The target is a DUF1569 domain-containing protein from Cyclobacteriaceae.

Target sequence: MLQKAFADGLIERAERLEAGLVPRWGTMTPAEMLRHCTVTNEQILTWEGTLRPATLWQRVVKWYSLYLLPRFPRHVKGPKRYDMKGQVADGQFETEKSRLISQLRKFPHLRKPLYSPHPFFGPLTTREWGWVVYRHLDHHFRQFGV

Starting binder: GVTKEELVAEIRDLMDRVNELQEQGYISGLEEDPAAIKNLAIKVAALVFGDDEILAKFSDEEAAKVKAELKAFVEKIAATEPQ

The predicted pose of the binder on its target:
């Protein structure tokens, strides 16, 4: 699971975000990036359903991406359904920032396993979800220089 | 011609198609040739998730071959029956 020390570090970085920052790559505004992250995290936190066993394809992709590589590179893009471009007004920035911080406070204290499947990696352990959540936020925080 | 960045974007889209088919119950890990599946998955993961140093190791021609192999893999999966 995402440990408290890592979550607290991400919260400190989130608190340095400003609505007017320009991304170092891509075209999302800070508010759009925050909504992308909060929607993705909410999907992970609330997913209900039946997991399929990981395919050989998923196991190899996961092994390479999570166990060999230390972080997500700047050119990687997530699933299109989480692209929030053009969907978030700048006035929503503080709301989405507060929502993200609230999510980050929840992750270290979850009492149940996370069962959400990853679109590229398939089913993940709760520890692996902690790595994915951290890497995803680290990627986008670097995108905005925080 | 087609740039490596465009090829990576196309490979990423094909990878999404693999994910969609797997979610629908199609068998994407056909056990007929596990070595070929492992080799293709490694190349695709390197092109999609690798950093600039890893990407530099692929020529445009090599990336185009990976795209063609992945497209054929998607077509094989789509031809199976969902479970």
């Amino acid at each position: 699971m995402l440990q408290k020390a890592f979550a607290d570090g991400l919260i400190e970085r989130a608190e340095r975000l400003e609505a007017g920052l320009v991304p170092r790559w891509g075209t999302m505004t800070p508010a759009e990036m925050l909504r992308h992250c909060t929607v993705t995290n909410e999907q992970i936190l609330t997913w209900e359903g039946t997991l399929r066993p990981a395919t050989l394809w998923q196991r190899v992709v996961k092994w390479y991406s999570l166990y060999l590589l230390p972080r997500f590179p700047r050119h990687v893009k997530g699933p299109k359904r989480y692209d929030m471009k053009g969907q978030v007004a700048d006035g929503q920035f503080e709301t989405e920032k507060s929502r993200l911080i609230s999510q980050l406070r929840k992750f270290p204290h979850l009492r149940k396993p996370l069962y959400s499947p990853h679109p590229f990696f398939g089913p993940l352990t709760t520890r692996e979800w902690g790595w994915v959540v951290y890497r995803h936020l680290d990627h986008h925080f670097r995108q905005f220089g925080v | 011609g087609v740039t490596k960045e465009e090829l990576v974007a196309e490979i990423r889209d094909l990878m999404d198609r693999v994910n969609e088919l797997q979610e629908q119950g199609y068998i994407s890990g056909l056990e007929e040739d596990p070595a070929a599946i492992k080799n293709l998955a490694i190349k695709v993961a390197a092109l999609v998730f690798g950093d600039d140093e890893i990407l530099a190791k692929f020529s445009d021609e090599e990336a185009a071959k990976v795209k063609a192999e992945l497209k054929a893999f998607v077509e094989k999966i789509a031809a199976t029956e969902p479970q």

Every structure and every change in binding described here comes from prediction, not from measurement.

The modeled complex suggests that L47A+G50L, versus the starting binder, greatly loosens binding. The binder sits differently on the target. A47, in helix 3, now meets the target's Y64, while L50 loses the faint contact that the loop glycine had with target L69 and P73. Glycine allows turns that leucine resists, which may matter here. The start remains the parent, the best design so far, on which each step is built.

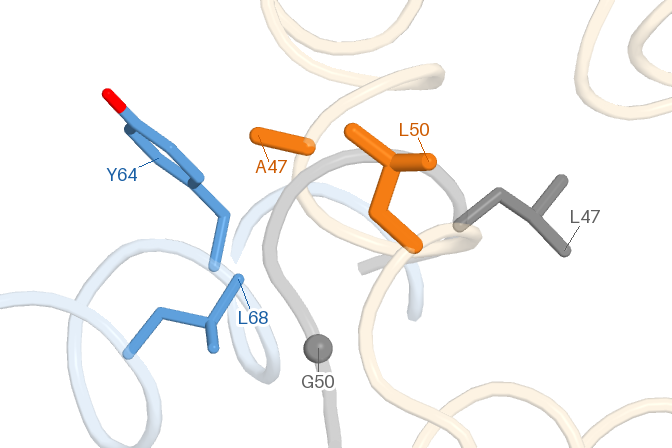
L47A+G50L near target Y64 and L68, with the parent overlaid on the variant's pose; old side chains are gray, new ones orange and target residues blue. Here and below, any dashes link polar atoms that lie close in one sampled model; the description keeps to bonds found in a majority of the models.

L40M+Q83N leaves predicted binding about unchanged. In helix 3, methionine lies against target W57 as leucine did, one greasy side chain standing in for another. The binder's last residue loses its backbone hydrogen bond to target R52, apparently at little cost. Neither swap is kept.

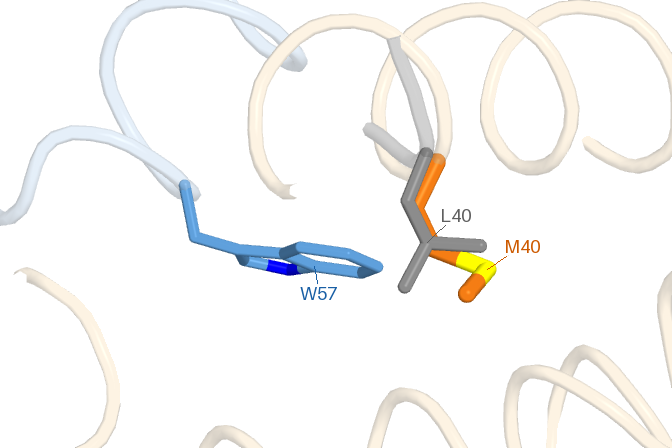
L40M beside target W57.

I37T+F73L on the target: probable improvement. T37, in helix 3, stays against target L56 but lets go of W57. L73, in helix 5, keeps the phenylalanine's contact with that tryptophan, and binder L30 now reaches it too. Two smaller side chains may let the binder close more comfortably around the ring. This variant becomes the parent.

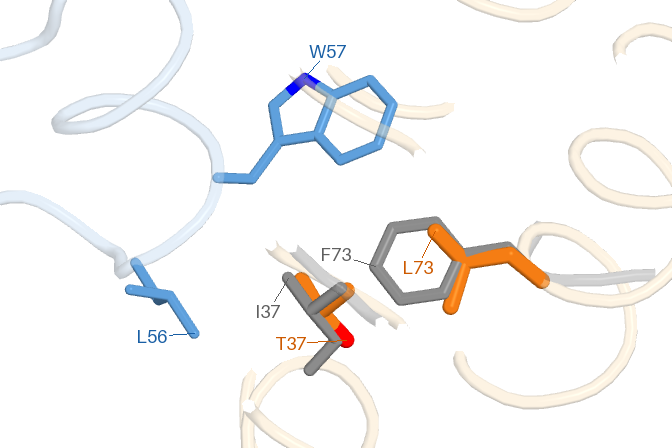
I37T+F73L with target L56 and W57.

If E31M+A45L goes ahead, the parent is expected to be by far the better binder. The variant cannot be placed reliably on the target. E31, in helix 2, only grazed target L56, whereas A45, in helix 3, lay against target V61 and Y64. Crowding by the leucine is a plausible cause, and the parent stays.

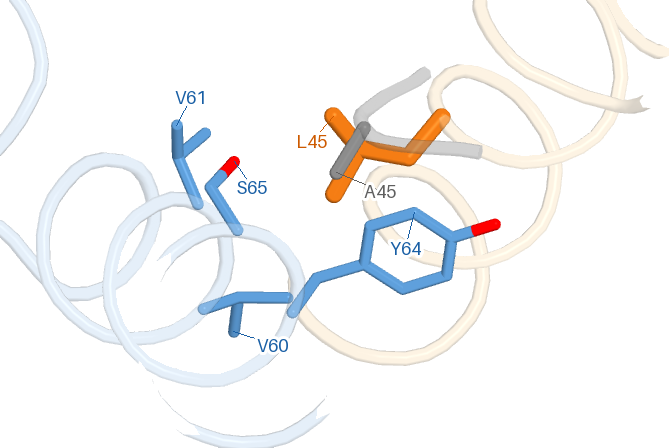
A45L among target V60, V61, Y64 and S65.

For the A41L+L47T variant, binding probably deteriorates sharply. Again no dependable complex emerges. Binder L47 only brushed target H75, but A41, in helix 3, sat against target W57 and V60. A methyl group lets two helices approach closely, and leucine may hold them apart. Both swaps are dropped.

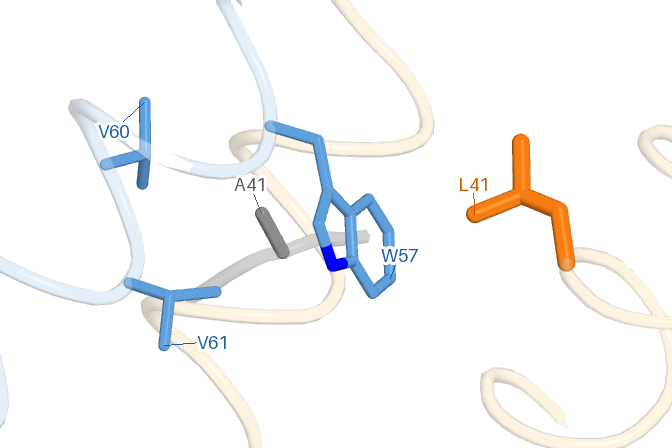
A41L overlaid on the parent's pose, with target W57, V60 and V61.

The modeled complex suggests that R12Q+E31D tightens binding. Q12, in helix 1, retains the arginine's hydrogen bond to the backbone of target K77, and rests against V76 and K77 instead of F120. D31 remains at the fringe of target L56. Binder L47 gains a backbone hydrogen bond to target H75, and binder F49 reaches target F72. A shorter, neutral side chain may suit this lysine-bearing loop, although the swaps cannot be credited separately. Both pass into the parent.

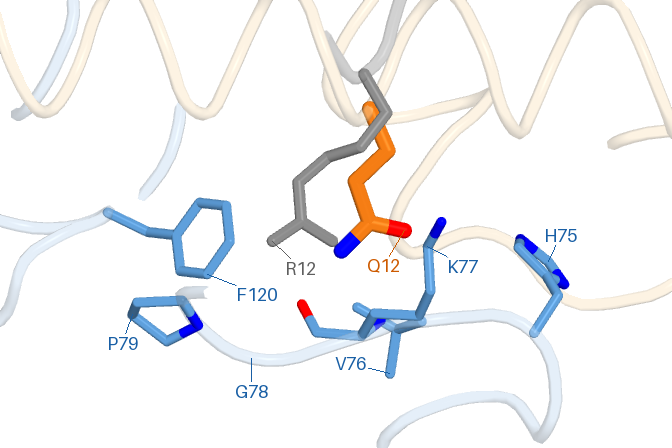
R12Q beside target H75 to P79 and F120.

Q22L+Q24S greatly weakens predicted binding. Q22, in helix 1, hydrogen-bonded to target T55 and lay along T55 and Q58; leucine cannot make that bond and finds no lasting partner. S24 loses a marginal contact with target R52. The binder shifts, and its Q12, D13 and V18 lose their links to target K77, K80 and W57. Q22 may therefore be a polar anchor. The parent is retained.

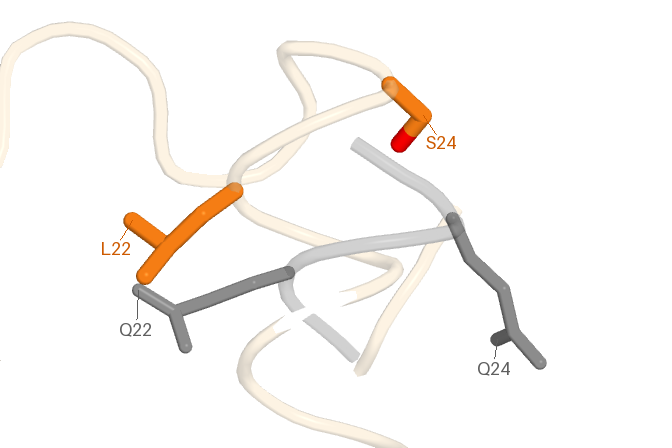
Q22L+Q24S, with the parent overlaid on the variant's pose.

A41L+Q83Y on the target: probable severe impairment. With no credible arrangement for the complex, the new contacts cannot be read. Losing the bond from binder residue 83 to target R52 was tolerated earlier, so suspicion falls on the leucine facing target W57 and V60. Neither swap survives.

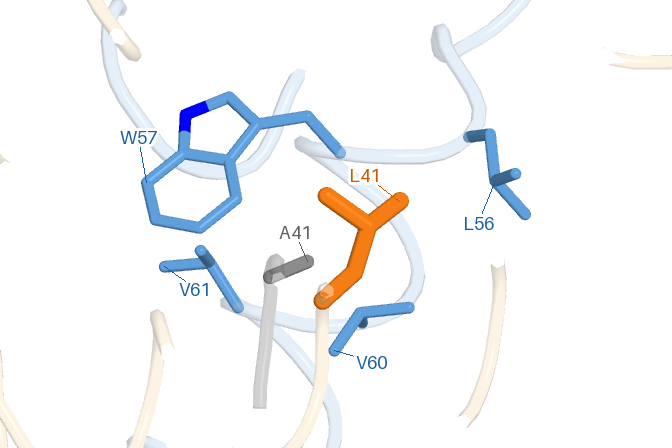
A41L with target L56, W57, V60 and V61.

If A45W+V48I goes ahead, the parent is predicted to remain the better binder. Where alanine touched target Y64, tryptophan spreads over V61, Y64 and L69 and hydrogen-bonds to S65. Yet binder residues 47 and 48 both lose their backbone bonds to target H75, while binder A46 leaves Y64 and N19 leaves P119. New contacts from binder E23 to target R52 and F49 to P73 do not compensate. Bulk in helix 3 seems to cost more than it adds, and the pair is discarded.

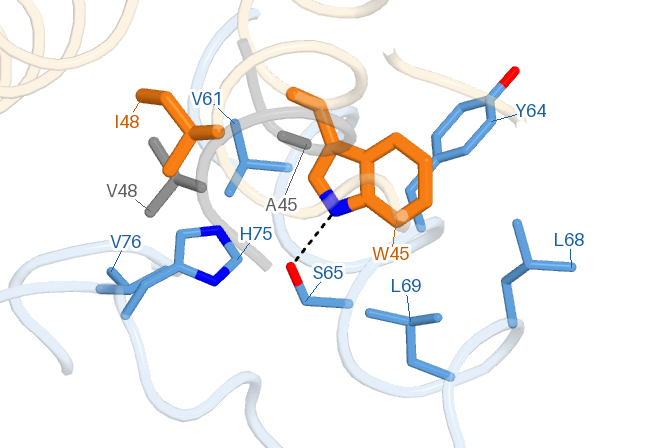
A45W+V48I with target V61, Y64, S65, L69, H75 and V76.

For the Q12N+S28K variant, binding probably improves. Asparagine, one methylene shorter, keeps the hydrogen bond to the backbone of target K77, and binder A9 adds a backbone bond to the same residue. The shorter amide may draw helix 1 nearer the loop. Position 28, in helix 2, has no persistent target contact before or after, though an indirect effect is possible. This variant is the new parent.

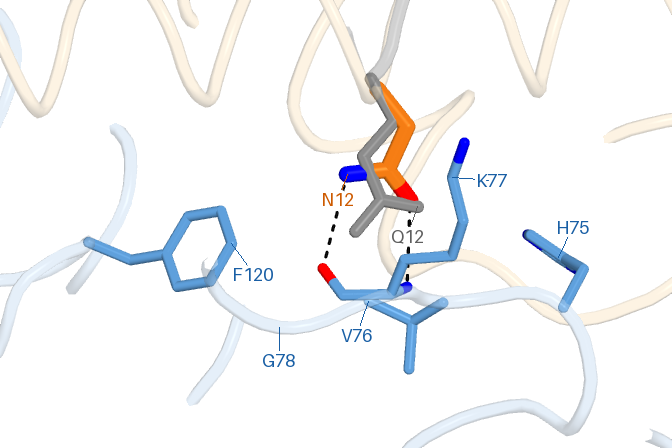
Q12N near target H75, V76, K77, G78 and F120.

The modeled complex suggests that A41L+L55M loosens binding drastically. Binder L55, in helix 4, rested against target H75, but the variant's placement is too uncertain to show what methionine does. A41L has now fared alike with three different partners, which strongly suggests that there is no room for it beside target W57 and V60. The parent stands.

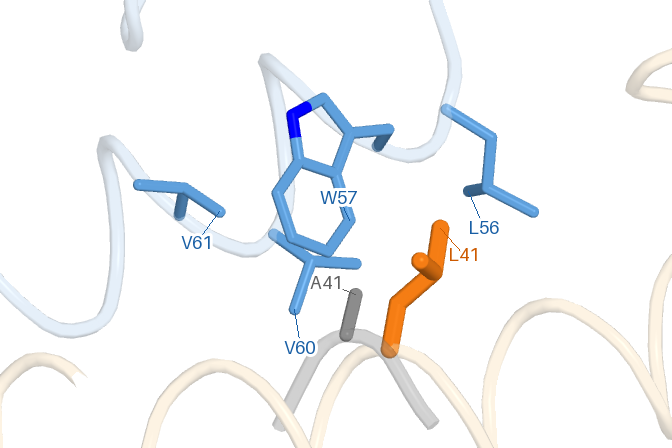
A41L facing target L56, W57, V60 and V61.

N12H+P34F weakens predicted binding greatly. Histidine still bonds to the backbone of target K77, F34 in helix 3 meets target L56 more fully than proline did, and binder D16 gains a bond to the backbone of target K80. However, K77 loses both its bond to binder A9 and its salt bridge with binder D13. The ring at 12 may disturb that network, or removing proline may unsettle helix 3. The swaps are set aside.

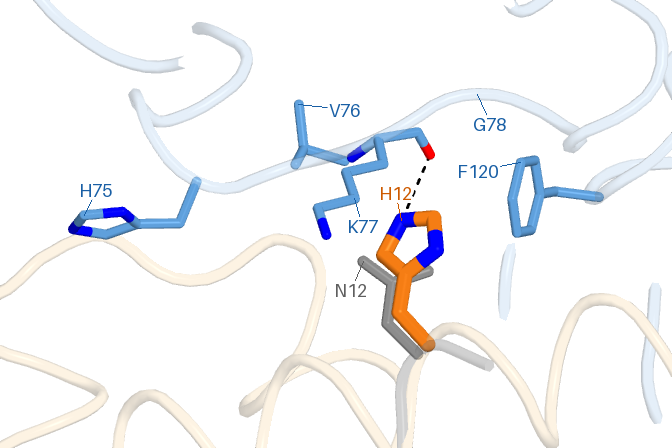
N12H next to target H75, V76, K77, G78 and F120.

V48A+F49L on the target: probable heavy impairment. At the end of helix 3, F49 nestled among target S65, F72, V76, F120 and F121; leucine merely skims this largely aromatic pocket. A48 loses the backbone bond to target H75. Farther off, binder A9 and N12 release target K77, and binder L30 leaves W57. An underfilled pocket could explain such widespread loosening. The parent is unchanged.

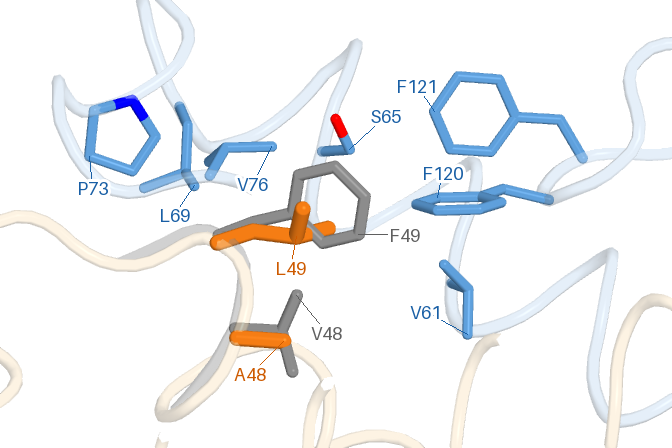
V48A+F49L with target V61, S65, L69, P73, V76, F120 and F121.

If E23L+I54M goes ahead, the parent is expected to bind far better. E23, in helix 1, formed a salt bridge with target R81, which leucine cannot replace. The binder moves, bringing L23 against target W131 and taking residue 54, in helix 4, from the edge of target Y64 and L69 to that of L56. Binder A9 and N12 lose their bonds to K77. The charge pair may help fix the orientation, and neither swap is adopted.

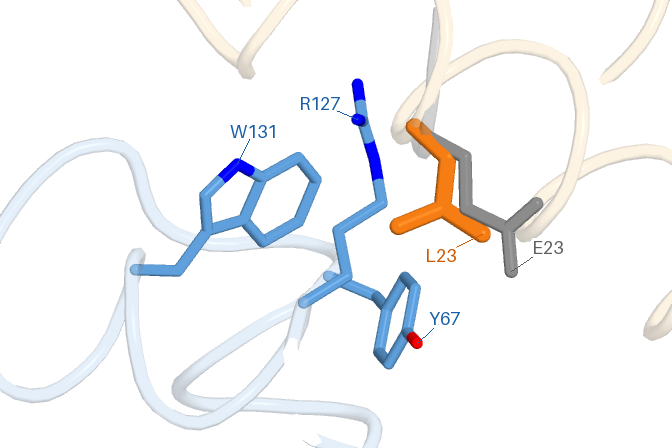
E23L near target Y67, R127 and W131, with the parent overlaid on the variant's pose.

For the V48Q+L73M variant, binding probably deteriorates. Both binder positions keep their contacts, 48 through a backbone bond to target H75 and 73 against target W57. Binder M15, D16 and F49 even gain contacts, but A9, N12 and D13 all lose their polar links to target K77. The local contacts do not explain this distant loss. The parent carries on.

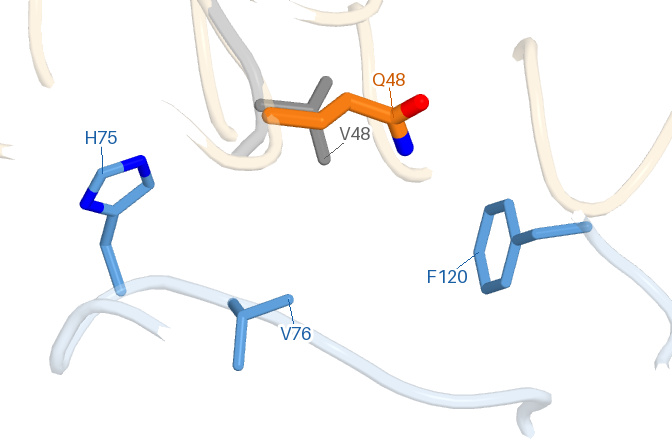
V48Q with target H75, V76 and F120.

The modeled complex suggests that N12R+Q83T loosens binding. T83 preserves the backbone bond to target R52. The restored arginine bonds to the backbones of target K77 and G78 and reaches F120, but K77 loses binder A9 and D13, as in the histidine variant. A long side chain can apparently make good contacts of its own while denying its neighbors theirs. Both swaps are left behind.

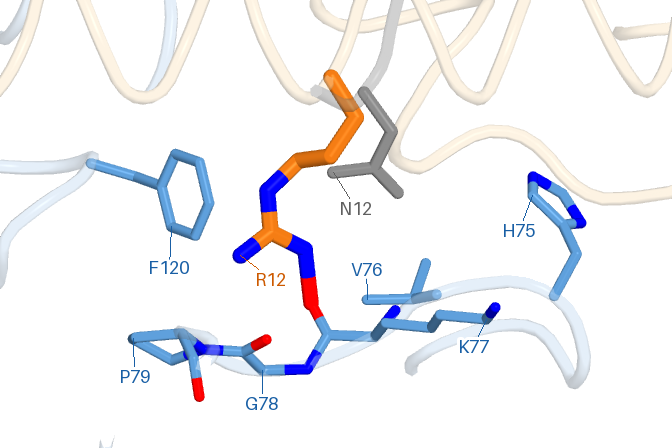
N12R along target H75 to P79 and F120.

N12Y+L40M strongly weakens predicted binding. Tyrosine leans on target G78 and F120 without the hydrogen bond to K77. Binder A9 also loses K77, and binder F49 loses target F72. M40 still lies against target W57 and seemed harmless in an earlier step, making the bulky ring the likelier cause. The parent holds.

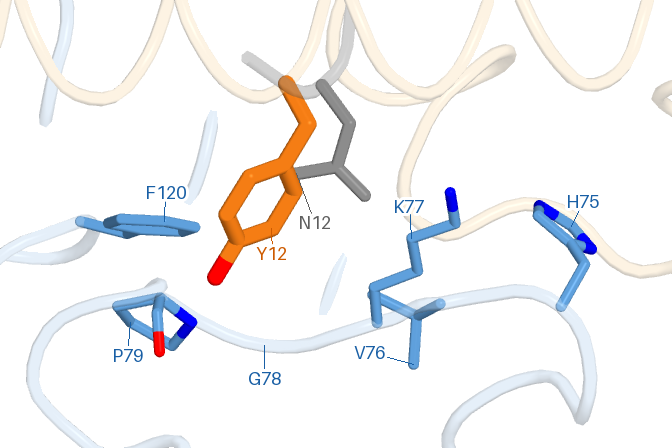
N12Y along target H75 to P79 and F120.

D16R+F49E on the target: probable major impairment. D16, in helix 1, lightly touched target P79 and K80, where arginine would bring like charges together. Glutamate at 49 offers a charge to a pocket that held a phenyl ring, and burying it would be costly. Neither new residue keeps a stable contact. The binder shifts, and its A9, M15 and I42 lose target K77, F120 and Y64, respectively. The pair is not kept.

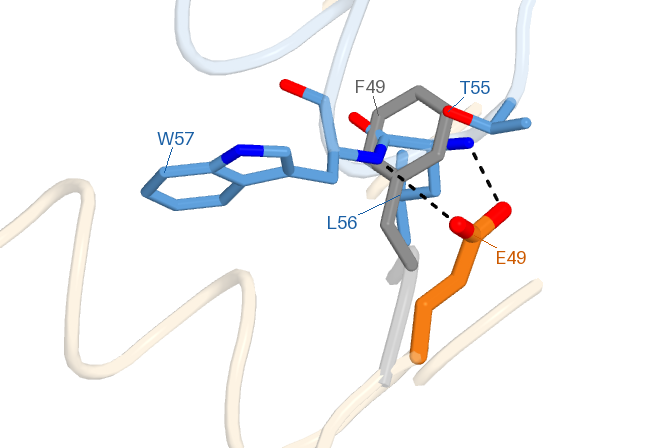
F49E near target T55, L56 and W57, with the parent overlaid on the variant's pose.

The best design overall carries R12N+S28K+E31D+I37T+F73L relative to the start. It is predicted to bind far better, with a confidently modeled interface.

Final binder: GVTKEELVAEINDLMDRVNELQEQGYIKGLDEDPAATKNLAIKVAALVFGDDEILAKFSDEEAAKVKAELKALVEKIAATEPQ

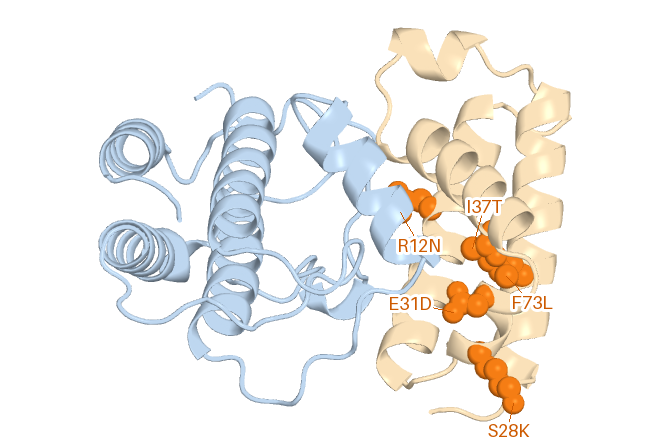
The final complex, with the target pale blue, the binder pale orange and the side chains that differ from the start as orange spheres.

The predictions favor a binder that surrounds target W57 with nonpolar side chains, here V18, L30, L40, A41, V44, L70 and L73. Along the target helix bearing V60 and Y64, they favor alanine at binder positions 41 and 45. Phenylalanine at 49 suits the pocket formed by target F72, V76, F120 and F121.

Around this core they favor precise polar contacts: a short amide at binder position 12, with A9 and D13, holding target K77; the backbone of binder residues 47 and 48 bonding to H75; and binder Q22 and E23 meeting T55 and R81. They disfavor bulk at 41 and 45, long or aromatic side chains at 12, a smaller or charged residue at 49, and leucine at 22 or 23. Since the swaps all come in pairs, these preferences are inferences, firmest at positions 12 and 41, where the pattern recurs most often.